# Questions and answers on a minibinder for a DUF5659 domain from Bacillales

What is the target? It is a DUF5659 domain-containing protein from Bacillales, and the chain below may be one domain of it. The binder is a minibinder of 84 residues. Every structure and every binding effect described here is computed, not measured, so whether any of these designs really binds is unknown.

Target sequence: MTNLKVKERFYFSYSKKESDFLKEKGLFYITKAIHPQSNVCFTMWDRNEDLLTILKEFNQLHKNVN

Starting binder, the first parent sequence: SNSPYSVIVIKLGGKEVLKVSYDLNDKEEVLKVLEKYKKKLKKKKGVSKRAVDLSFEAAMGLIEEGEPGLILDIPPEEEEEEEN

Where does the binder sit? It covers a mostly nonpolar face of the target, built from V6, F10, F12, I30, F42 and M44, with the charged residues R9 and D46 nearby. Two parts of the binder do most of the work. Helix 2 lays L54, A58 and L62 over the nonpolar face, while its R50 and E57 form salt bridges with the target's D46 and R9. Strand 3 runs beside the target strand that holds T31 to H35, and binder residues I71 and D73 join it through backbone hydrogen bonds.

Each mutant below is compared with the parent sequence, the best design so far. A mutant that is predicted to do better becomes the new parent.

## 1. G69D

G69 is in the binder loop just before strand 3, where it only grazes the target's P36. After the G69D mutation, is the predicted binding to the target going down?

Yes, the prediction goes down, and the parent sequence stays as it was. D69 now rests against P36, but two neighbours lose contacts: P68 with Q37, and I71's side chain with I34. Probably a charged side chain gains little from a nonpolar proline, too little to repay those losses.

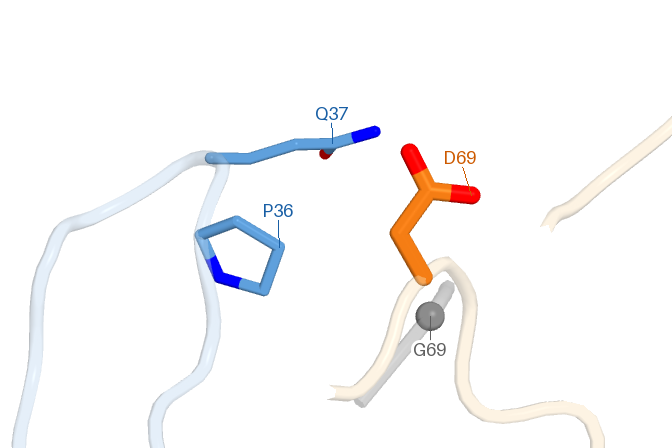
Close-up of G69D, with the old side chain in gray, the new one in orange and the target's P36 and Q37 in blue. Dashes in these pictures mark polar contacts in a single prediction; the text follows the consensus of the predictions, so the two can differ.

## 2. E65K, L70N, I71V and D73S

On helix 2, E65 lies near the target's V6 with little contact. On strand 3, L70 covers F42, I71 pairs with I34 through the backbone and touches I34 and P36, and D73 makes backbone hydrogen bonds to T31 and K32. If all four mutations were made, would you call the modelled result a stronger or weaker binder?

Much weaker, by prediction, so the parent sequence is kept. The mutant no longer settles into a reliable modelled position, which leaves no new contacts to read. L70N may contribute, since it puts a polar side chain where leucine met an aromatic ring, but four mutations made together cannot be separated.

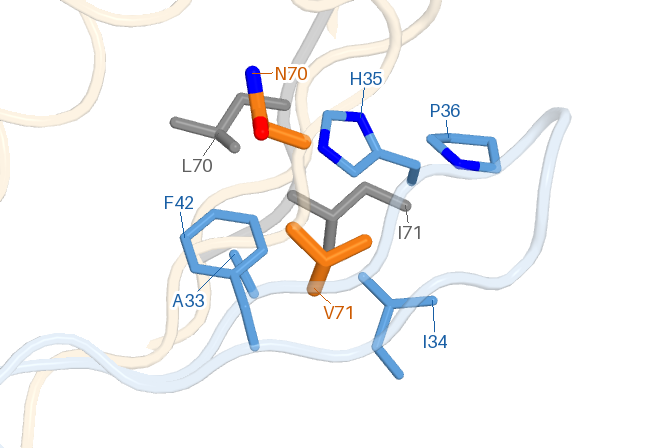
Close-up of L70N and I71V, with the target's A33, I34, H35, P36 and F42.

## 3. A51V and E80I

A51 is on helix 2, just within reach of the target's I30. E80 is on helix 3 and has no steady contact with the target. Does this pair of mutations reduce the binder's predicted affinity?

No, predicted affinity seems to increase, and this mutant becomes the new parent sequence. V51 now sits against I30, and I80 covers F28. Both target residues are nonpolar, so larger nonpolar partners plausibly suit them. The two mutations share the credit, because neither is tested alone.

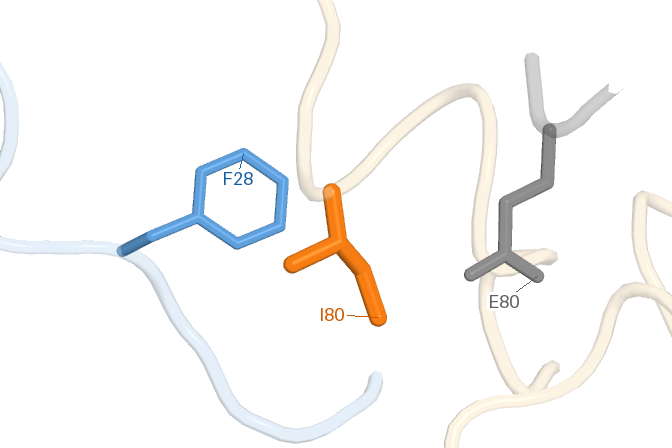
Close-up of E80I beside the target's F28, with the old binder laid onto the new pose.

## 4. A58S

A58 is in the middle of helix 2, fitted against the target's F10 and M44. I hope you don't mind my asking, but does A58S reduce how well the binder is predicted to hold onto the target?

Yes, the predicted hold is greatly reduced, and the parent sequence does not change. S58 still touches F10 but loses M44. Elsewhere, L72 also loses M44, and P75 loses T31. Serine is barely larger than alanine, so the likely problem is its polar hydroxyl group in a nonpolar spot.

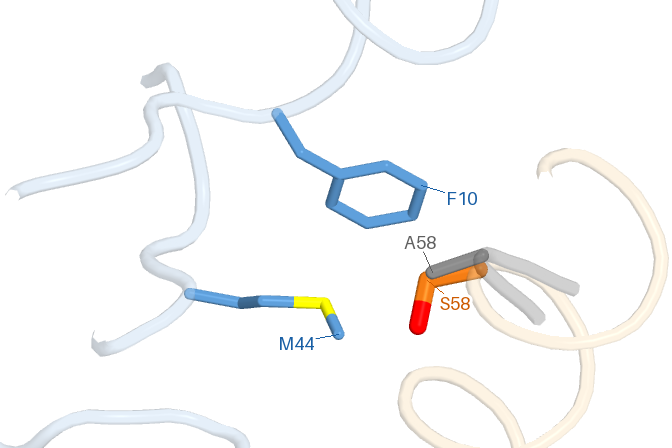
Close-up of A58S, with the target's F10 and M44.

## 5. L62F

L62 sits near the end of helix 2, against the target's V6 and F12. Sorry for my English, but I want to ask: after the L62F mutation, is the predicted binding going down?

Yes, it is predicted to go down, and the parent sequence stays. This happens although F62 keeps V6 and F12 and adds H35, and E65 gains K5. The visible loss is L72's contact with M44. Perhaps the bulkier ring disturbs the fit nearby; extra contacts alone do not make a better mutant.

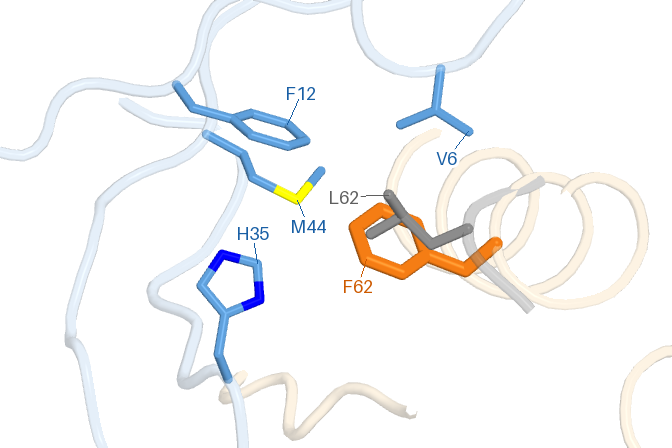
Close-up of L62F, with the target's V6, F12, H35 and M44.

## 6. L72M

L72 is on strand 3, with its side chain on the target's A33 and M44. If L72M were made, would you call the modelled result a stronger or weaker binder?

Stronger, by prediction, and this mutant is the new parent sequence. M72 moves its contact to T31, while the neighbouring L70 picks up M44. The contacts are rearranged more than increased, so they explain the gain only in part. Methionine stays nonpolar but is more flexible than leucine, which may help both side chains find room.

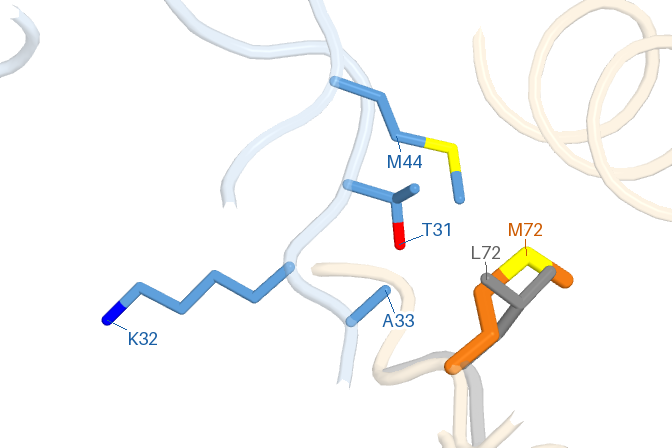
Close-up of L72M, with the target's T31, K32, A33 and M44.

## 7. L70F

L70 on strand 3 now covers both F42 and M44 of the target. Does L70F reduce the binder's predicted affinity?

Yes, predicted affinity seems to fall a long way, and the parent sequence is kept. F70 leaves F42 and M44 and has only light contact with I34, H35 and P36. L62 also loses V6, and P68 loses Q37. The larger, stiffer ring probably does not fit the space that leucine fills.

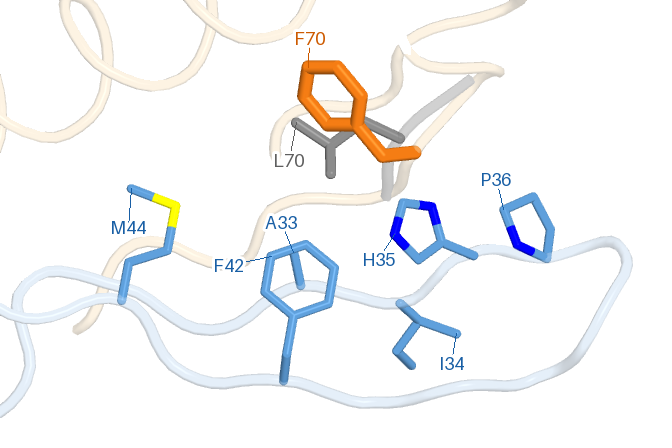
Close-up of L70F, with the target's A33, I34, H35, P36, F42 and M44.

## 8. L54I and L62A

Both residues are on helix 2. L54 covers the target's F10 and I30, and L62 covers V6 and F12. Do these two mutations reduce how well the binder is predicted to hold on?

Yes, the predicted hold is much reduced, so the parent sequence remains. The model gives no dependable placement for this mutant, and no new contacts can be described. L62A removes much of a nonpolar side chain from a nonpolar site, which may matter, but its effect cannot be told apart from that of L54I.

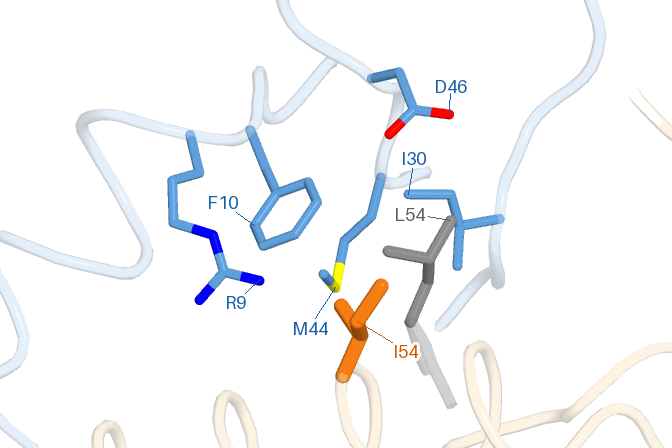
Close-up of L54I, with the target's R9, F10, I30, M44 and D46.

## 9. M72I, E79K, E82A and N84V

M72 on strand 3 touches the target's T31. E79 on helix 3 has slight contact with F28, while E82 and N84, close to the end of the chain, have no steady contact. After these four mutations, is the predicted binding going down?

Yes, it is predicted to go down by a large amount, and the parent sequence stays. I72 still touches T31, K79 loses its slight contact, and A82 and V84 remain without any. L70 lets go of M44. These small changes do not explain so large a drop, and no single mutation can be blamed.

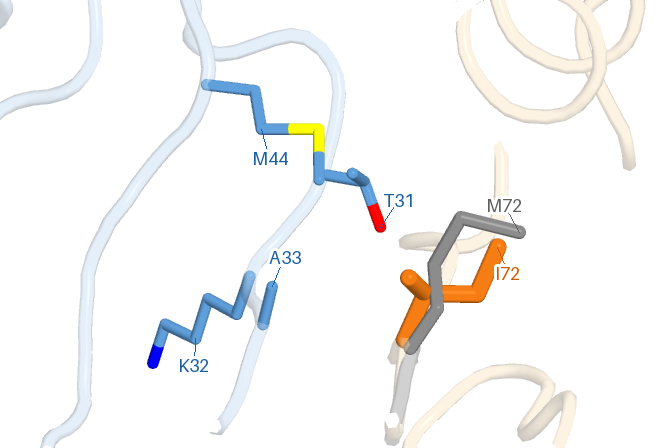
Close-up of M72I, with the target's T31, K32, A33 and M44.

## 10. R50Q, L54Q, E65D and E67L

In the parent sequence, R50 forms a salt bridge with the target's D46, and L54 covers F10 and I30. The side chain of E65 hydrogen-bonds to the backbone of V6, and E67 hydrogen-bonds to H35. If all four were changed, would the modelled result be a stronger or weaker binder?

Weaker, by prediction, and the parent sequence is unchanged. Q54 still reaches F10 and I30, but Q50 and D65 have no steady contact, and L67 only brushes H35. The likely cost is the loss of several polar interactions at once: neutral glutamine, for example, cannot form a salt bridge with D46.

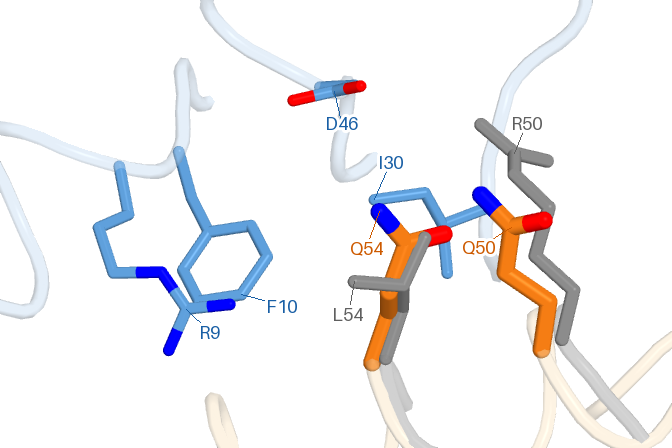
Close-up of R50Q and L54Q, with the target's R9, F10, I30 and D46.

## 11. E65M, D73H, I80V and E83Q

E65 holds the backbone of the target's V6, D73 makes backbone hydrogen bonds to T31 and K32, and I80 covers F28. E83 on helix 3 has no steady contact. Do these mutations together reduce the binder's predicted affinity?

Yes, predicted affinity seems to decrease strongly, and the parent sequence is kept. M65 touches N3, V6 and K7, H73 keeps the backbone bonds and leans on K32, and Q83 reaches F28, while V80 has only a weak touch there. L62 trades V6 for F42, L70 gains A33, and P75 loses Y29. Methionine cannot replace glutamate's charge or its hydrogen bond, which may be part of the cost.

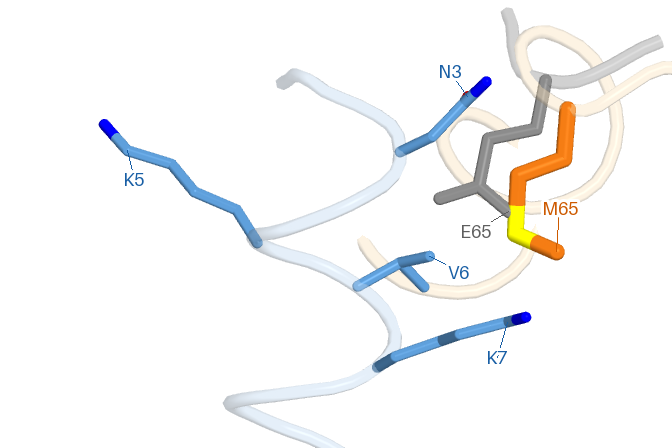
Close-up of E65M, with the target's N3, K5, V6 and K7.

## 12. I74D, E79S, I80L and N84G

I74, at the end of strand 3, lightly meets the target's T31. On helix 3, E79 grazes F28 and I80 covers it. N84 touches nothing steadily. Does this set reduce how well the binder is predicted to hold onto the target?

Yes, the predicted hold is far weaker, and the parent sequence stays. The mutant has no trustworthy modelled position, so its contacts are unknown. I74D exchanges a nonpolar side chain for a charged one and is a possible cause, but the others cannot be excluded.

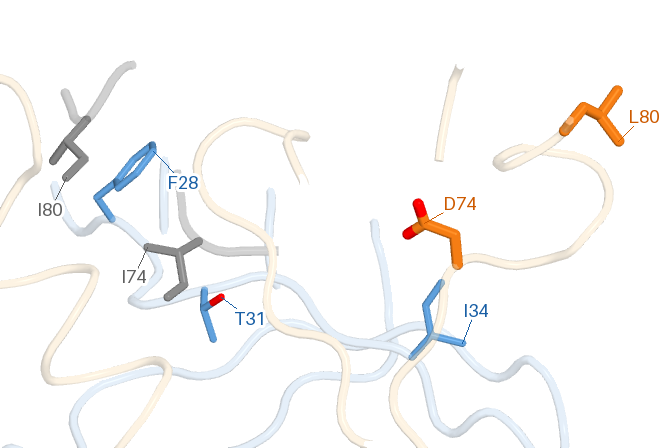
Close-up of I74D and I80L, with the target's F28, T31 and I34, the mutant laid onto the earlier design's pose.

## 13. K40R and L62M

K40 is on helix 1, away from the target. L62 covers the target's V6 and F12. After these two mutations, is the predicted binding going down?

No, it is predicted to stay about level, and the parent sequence is not replaced. M62 keeps both V6 and F12, and R40 is still away from the target. S55 loses T31. Both mutations are mild, one keeping a positive charge and the other a nonpolar side chain of similar size, which fits the small effect.

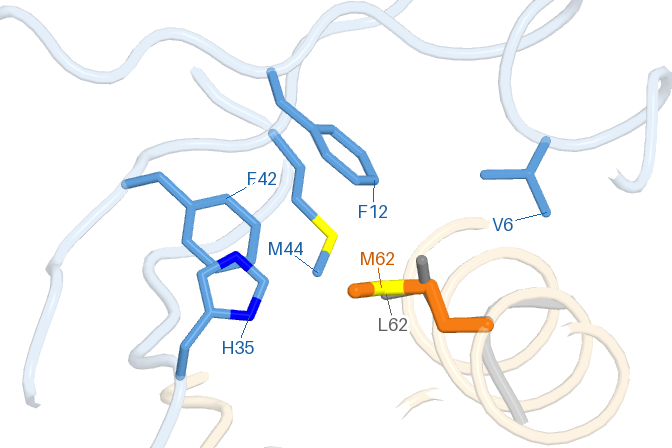
Close-up of L62M, with the target's V6, F12, H35, F42 and M44.

## 14. E65L, L70I, D73A and E81R

E65 bonds to the backbone of the target's V6, L70 covers F42 and M44, D73 makes backbone hydrogen bonds to T31 and K32, and E81 on helix 3 rests on F28. With all four mutations, would you call the modelled result a stronger or weaker binder?

Much weaker, by prediction, and the parent sequence stays. Again the model finds no reliable arrangement. E65L removes a side chain that could hydrogen-bond to V6, a plausible loss, but the share of each mutation is unknown.

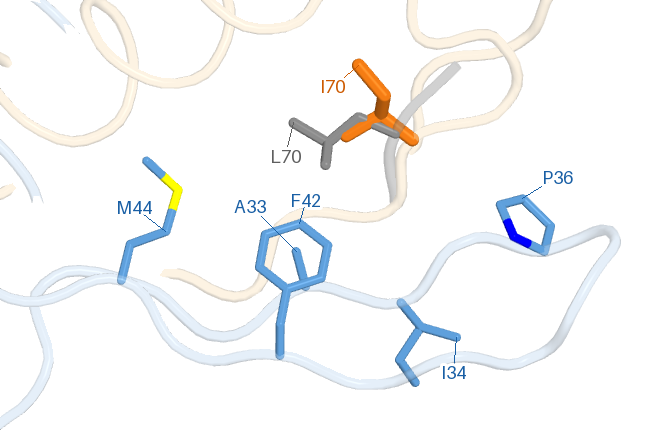
Close-up of L70I, with the target's A33, I34, P36, F42 and M44.

## 15. E65R, L70G, M72I and E79W

Here E65 holds V6, L70 covers F42 and M44, M72 touches T31, and E79 has slight contact with F28. Do these mutations reduce the binder's predicted affinity?

Yes, predicted affinity seems to drop heavily, and the parent sequence remains. No believable position is modelled, so nothing can be said about new contacts. Glycine has no side chain to cover F42 and M44, which probably hurts, though the other three mutations may hurt too.

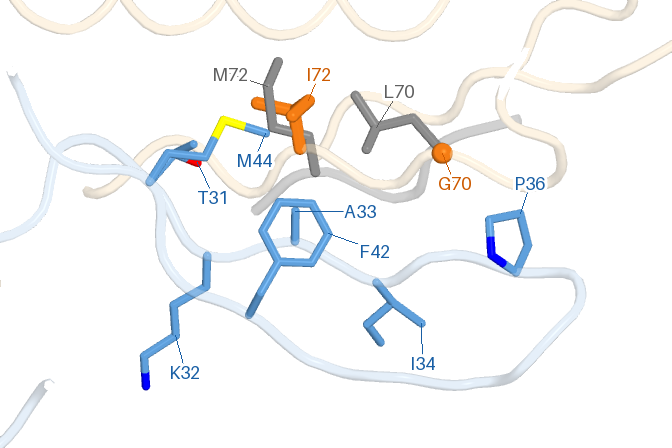
Close-up of L70G and M72I, with the target's T31, K32, A33, I34, P36, F42 and M44, the mutant laid onto the earlier design's pose.

## 16. E65K, E67S, P68A and E83Q

E65 bonds to the backbone of V6, E67 bonds to H35, and P68 in the loop rests on Q37. E83 has no steady contact. I hope you don't mind my asking, but do these mutations reduce the predicted hold on the target?

Yes, the predicted hold is reduced, and the parent sequence is kept. Q83 gains a side-chain hydrogen bond to the backbone of F28. However, K65 only skims V6 and K7, S67 only skims H35, and A68 has weak contact with P36 and Q37. Placing a positive lysine near the target's K5 and K7 is a likely part of the cost.

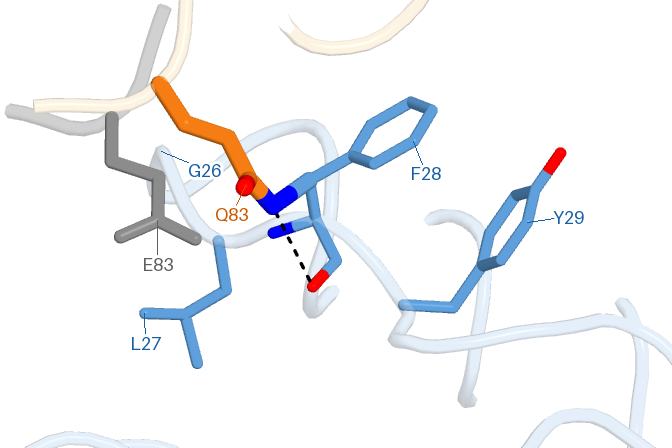
Close-up of E83Q, with the target's G26, L27, F28 and Y29.

## 17. V30A, V33A, K40R and V51Q

V30, V33 and K40 are on helix 1, with no steady contact with the target. V51 on helix 2 sits against I30. After these four mutations, is the predicted binding going down?

No, it is predicted to go up instead, and this mutant becomes the new parent sequence. Q51 stays on I30 and adds a side-chain hydrogen bond to the backbone of Y29. E65 gains K5 and L70 gains H35, while S55 loses T31, L62 loses F12 and P68 loses Q37. The new hydrogen bond may help, but the helix 1 mutations come with it, so the credit stays shared.

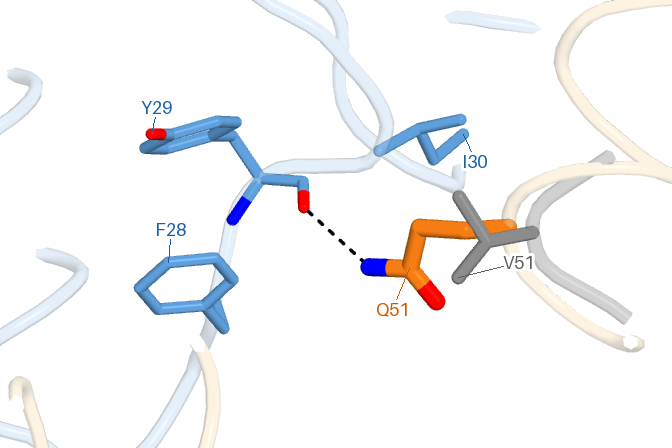
Close-up of V51Q, with the target's F28, Y29 and I30.

## 18. S55F and L70Y

S55 on helix 2 lightly touches I30, T31 and M44, and L70 covers H35 and F42. If both mutations were made, would you call the modelled result a stronger or weaker binder?

Weaker, by prediction, and the parent sequence stays. F55 rests on I30 and T31, Y70 keeps H35 and F42, and P75 gains I30. But R50 loses its salt bridge with D46, Q51 loses I30, and L54 loses F10. Two bulky aromatic side chains may push helix 2 away from its better contacts.

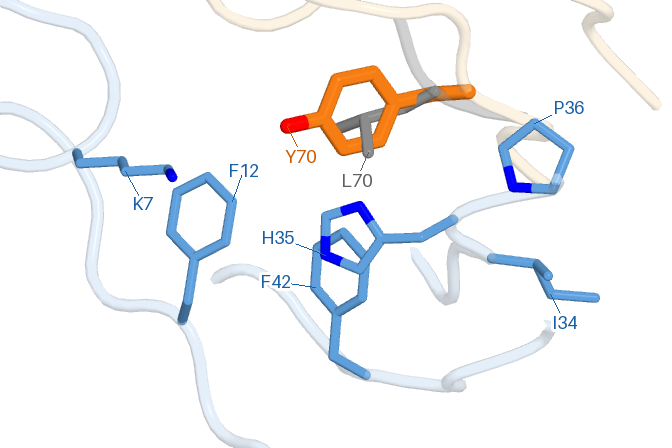
Close-up of L70Y, with the target's K7, F12, I34, H35, P36 and F42.

## Which design is the best overall?

It is the mutant from question 17, predicted to be far better than the starting binder. It carries V30A, V33A, K40R, A51Q, L72M and E80I. In its model, E83 also forms a salt bridge with the target's K23.

Final binder sequence: SNSPYSVIVIKLGGKEVLKVSYDLNDKEEALKALEKYKKRLKKKKGVSKRQVDLSFEAAMGLIEEGEPGLIMDIPPEEEIEEEN

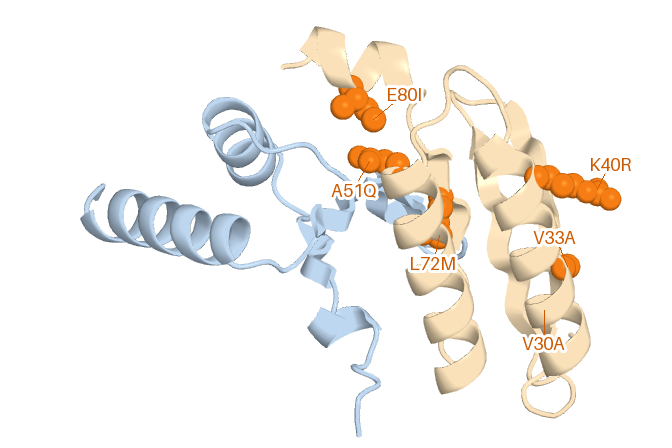
The whole final complex, with the target in pale blue, the binder in pale orange and the side chains that differ from the start as orange spheres.

## What does this target want from a binder?

The predictions favor a closely fitted nonpolar centre with polar contacts around it. At position 58, facing F10 and M44, they favor small, nonpolar alanine; serine alone is costly. At position 70, facing F42, they favor leucine. Phenylalanine alone does badly there, and asparagine, isoleucine, glycine and tyrosine appear only in weaker groups. At position 62, near V6, leucine or methionine seems suitable, but phenylalanine is not. At position 72, methionine improves on leucine, while isoleucine appears only in groups that fail.

Around this centre, the final model has R50 facing D46, E57 facing R9, and E65 beside K5 and V6. Every group that replaces E65 is predicted to be weaker, although it is never changed alone. Position 51 accepts valine or glutamine beside I30, and isoleucine at 80 suits F28; these too are tested only in groups. The backbone pairing of I71 and D73 with the target strand is worth keeping, and so is G69 before it.

What is best avoided? The predictions warn against polar atoms in the nonpolar centre, large rings at positions 62 and 70, and many changes at once among the contact residues. They also show that a mutant can gain contacts and still be the weaker one.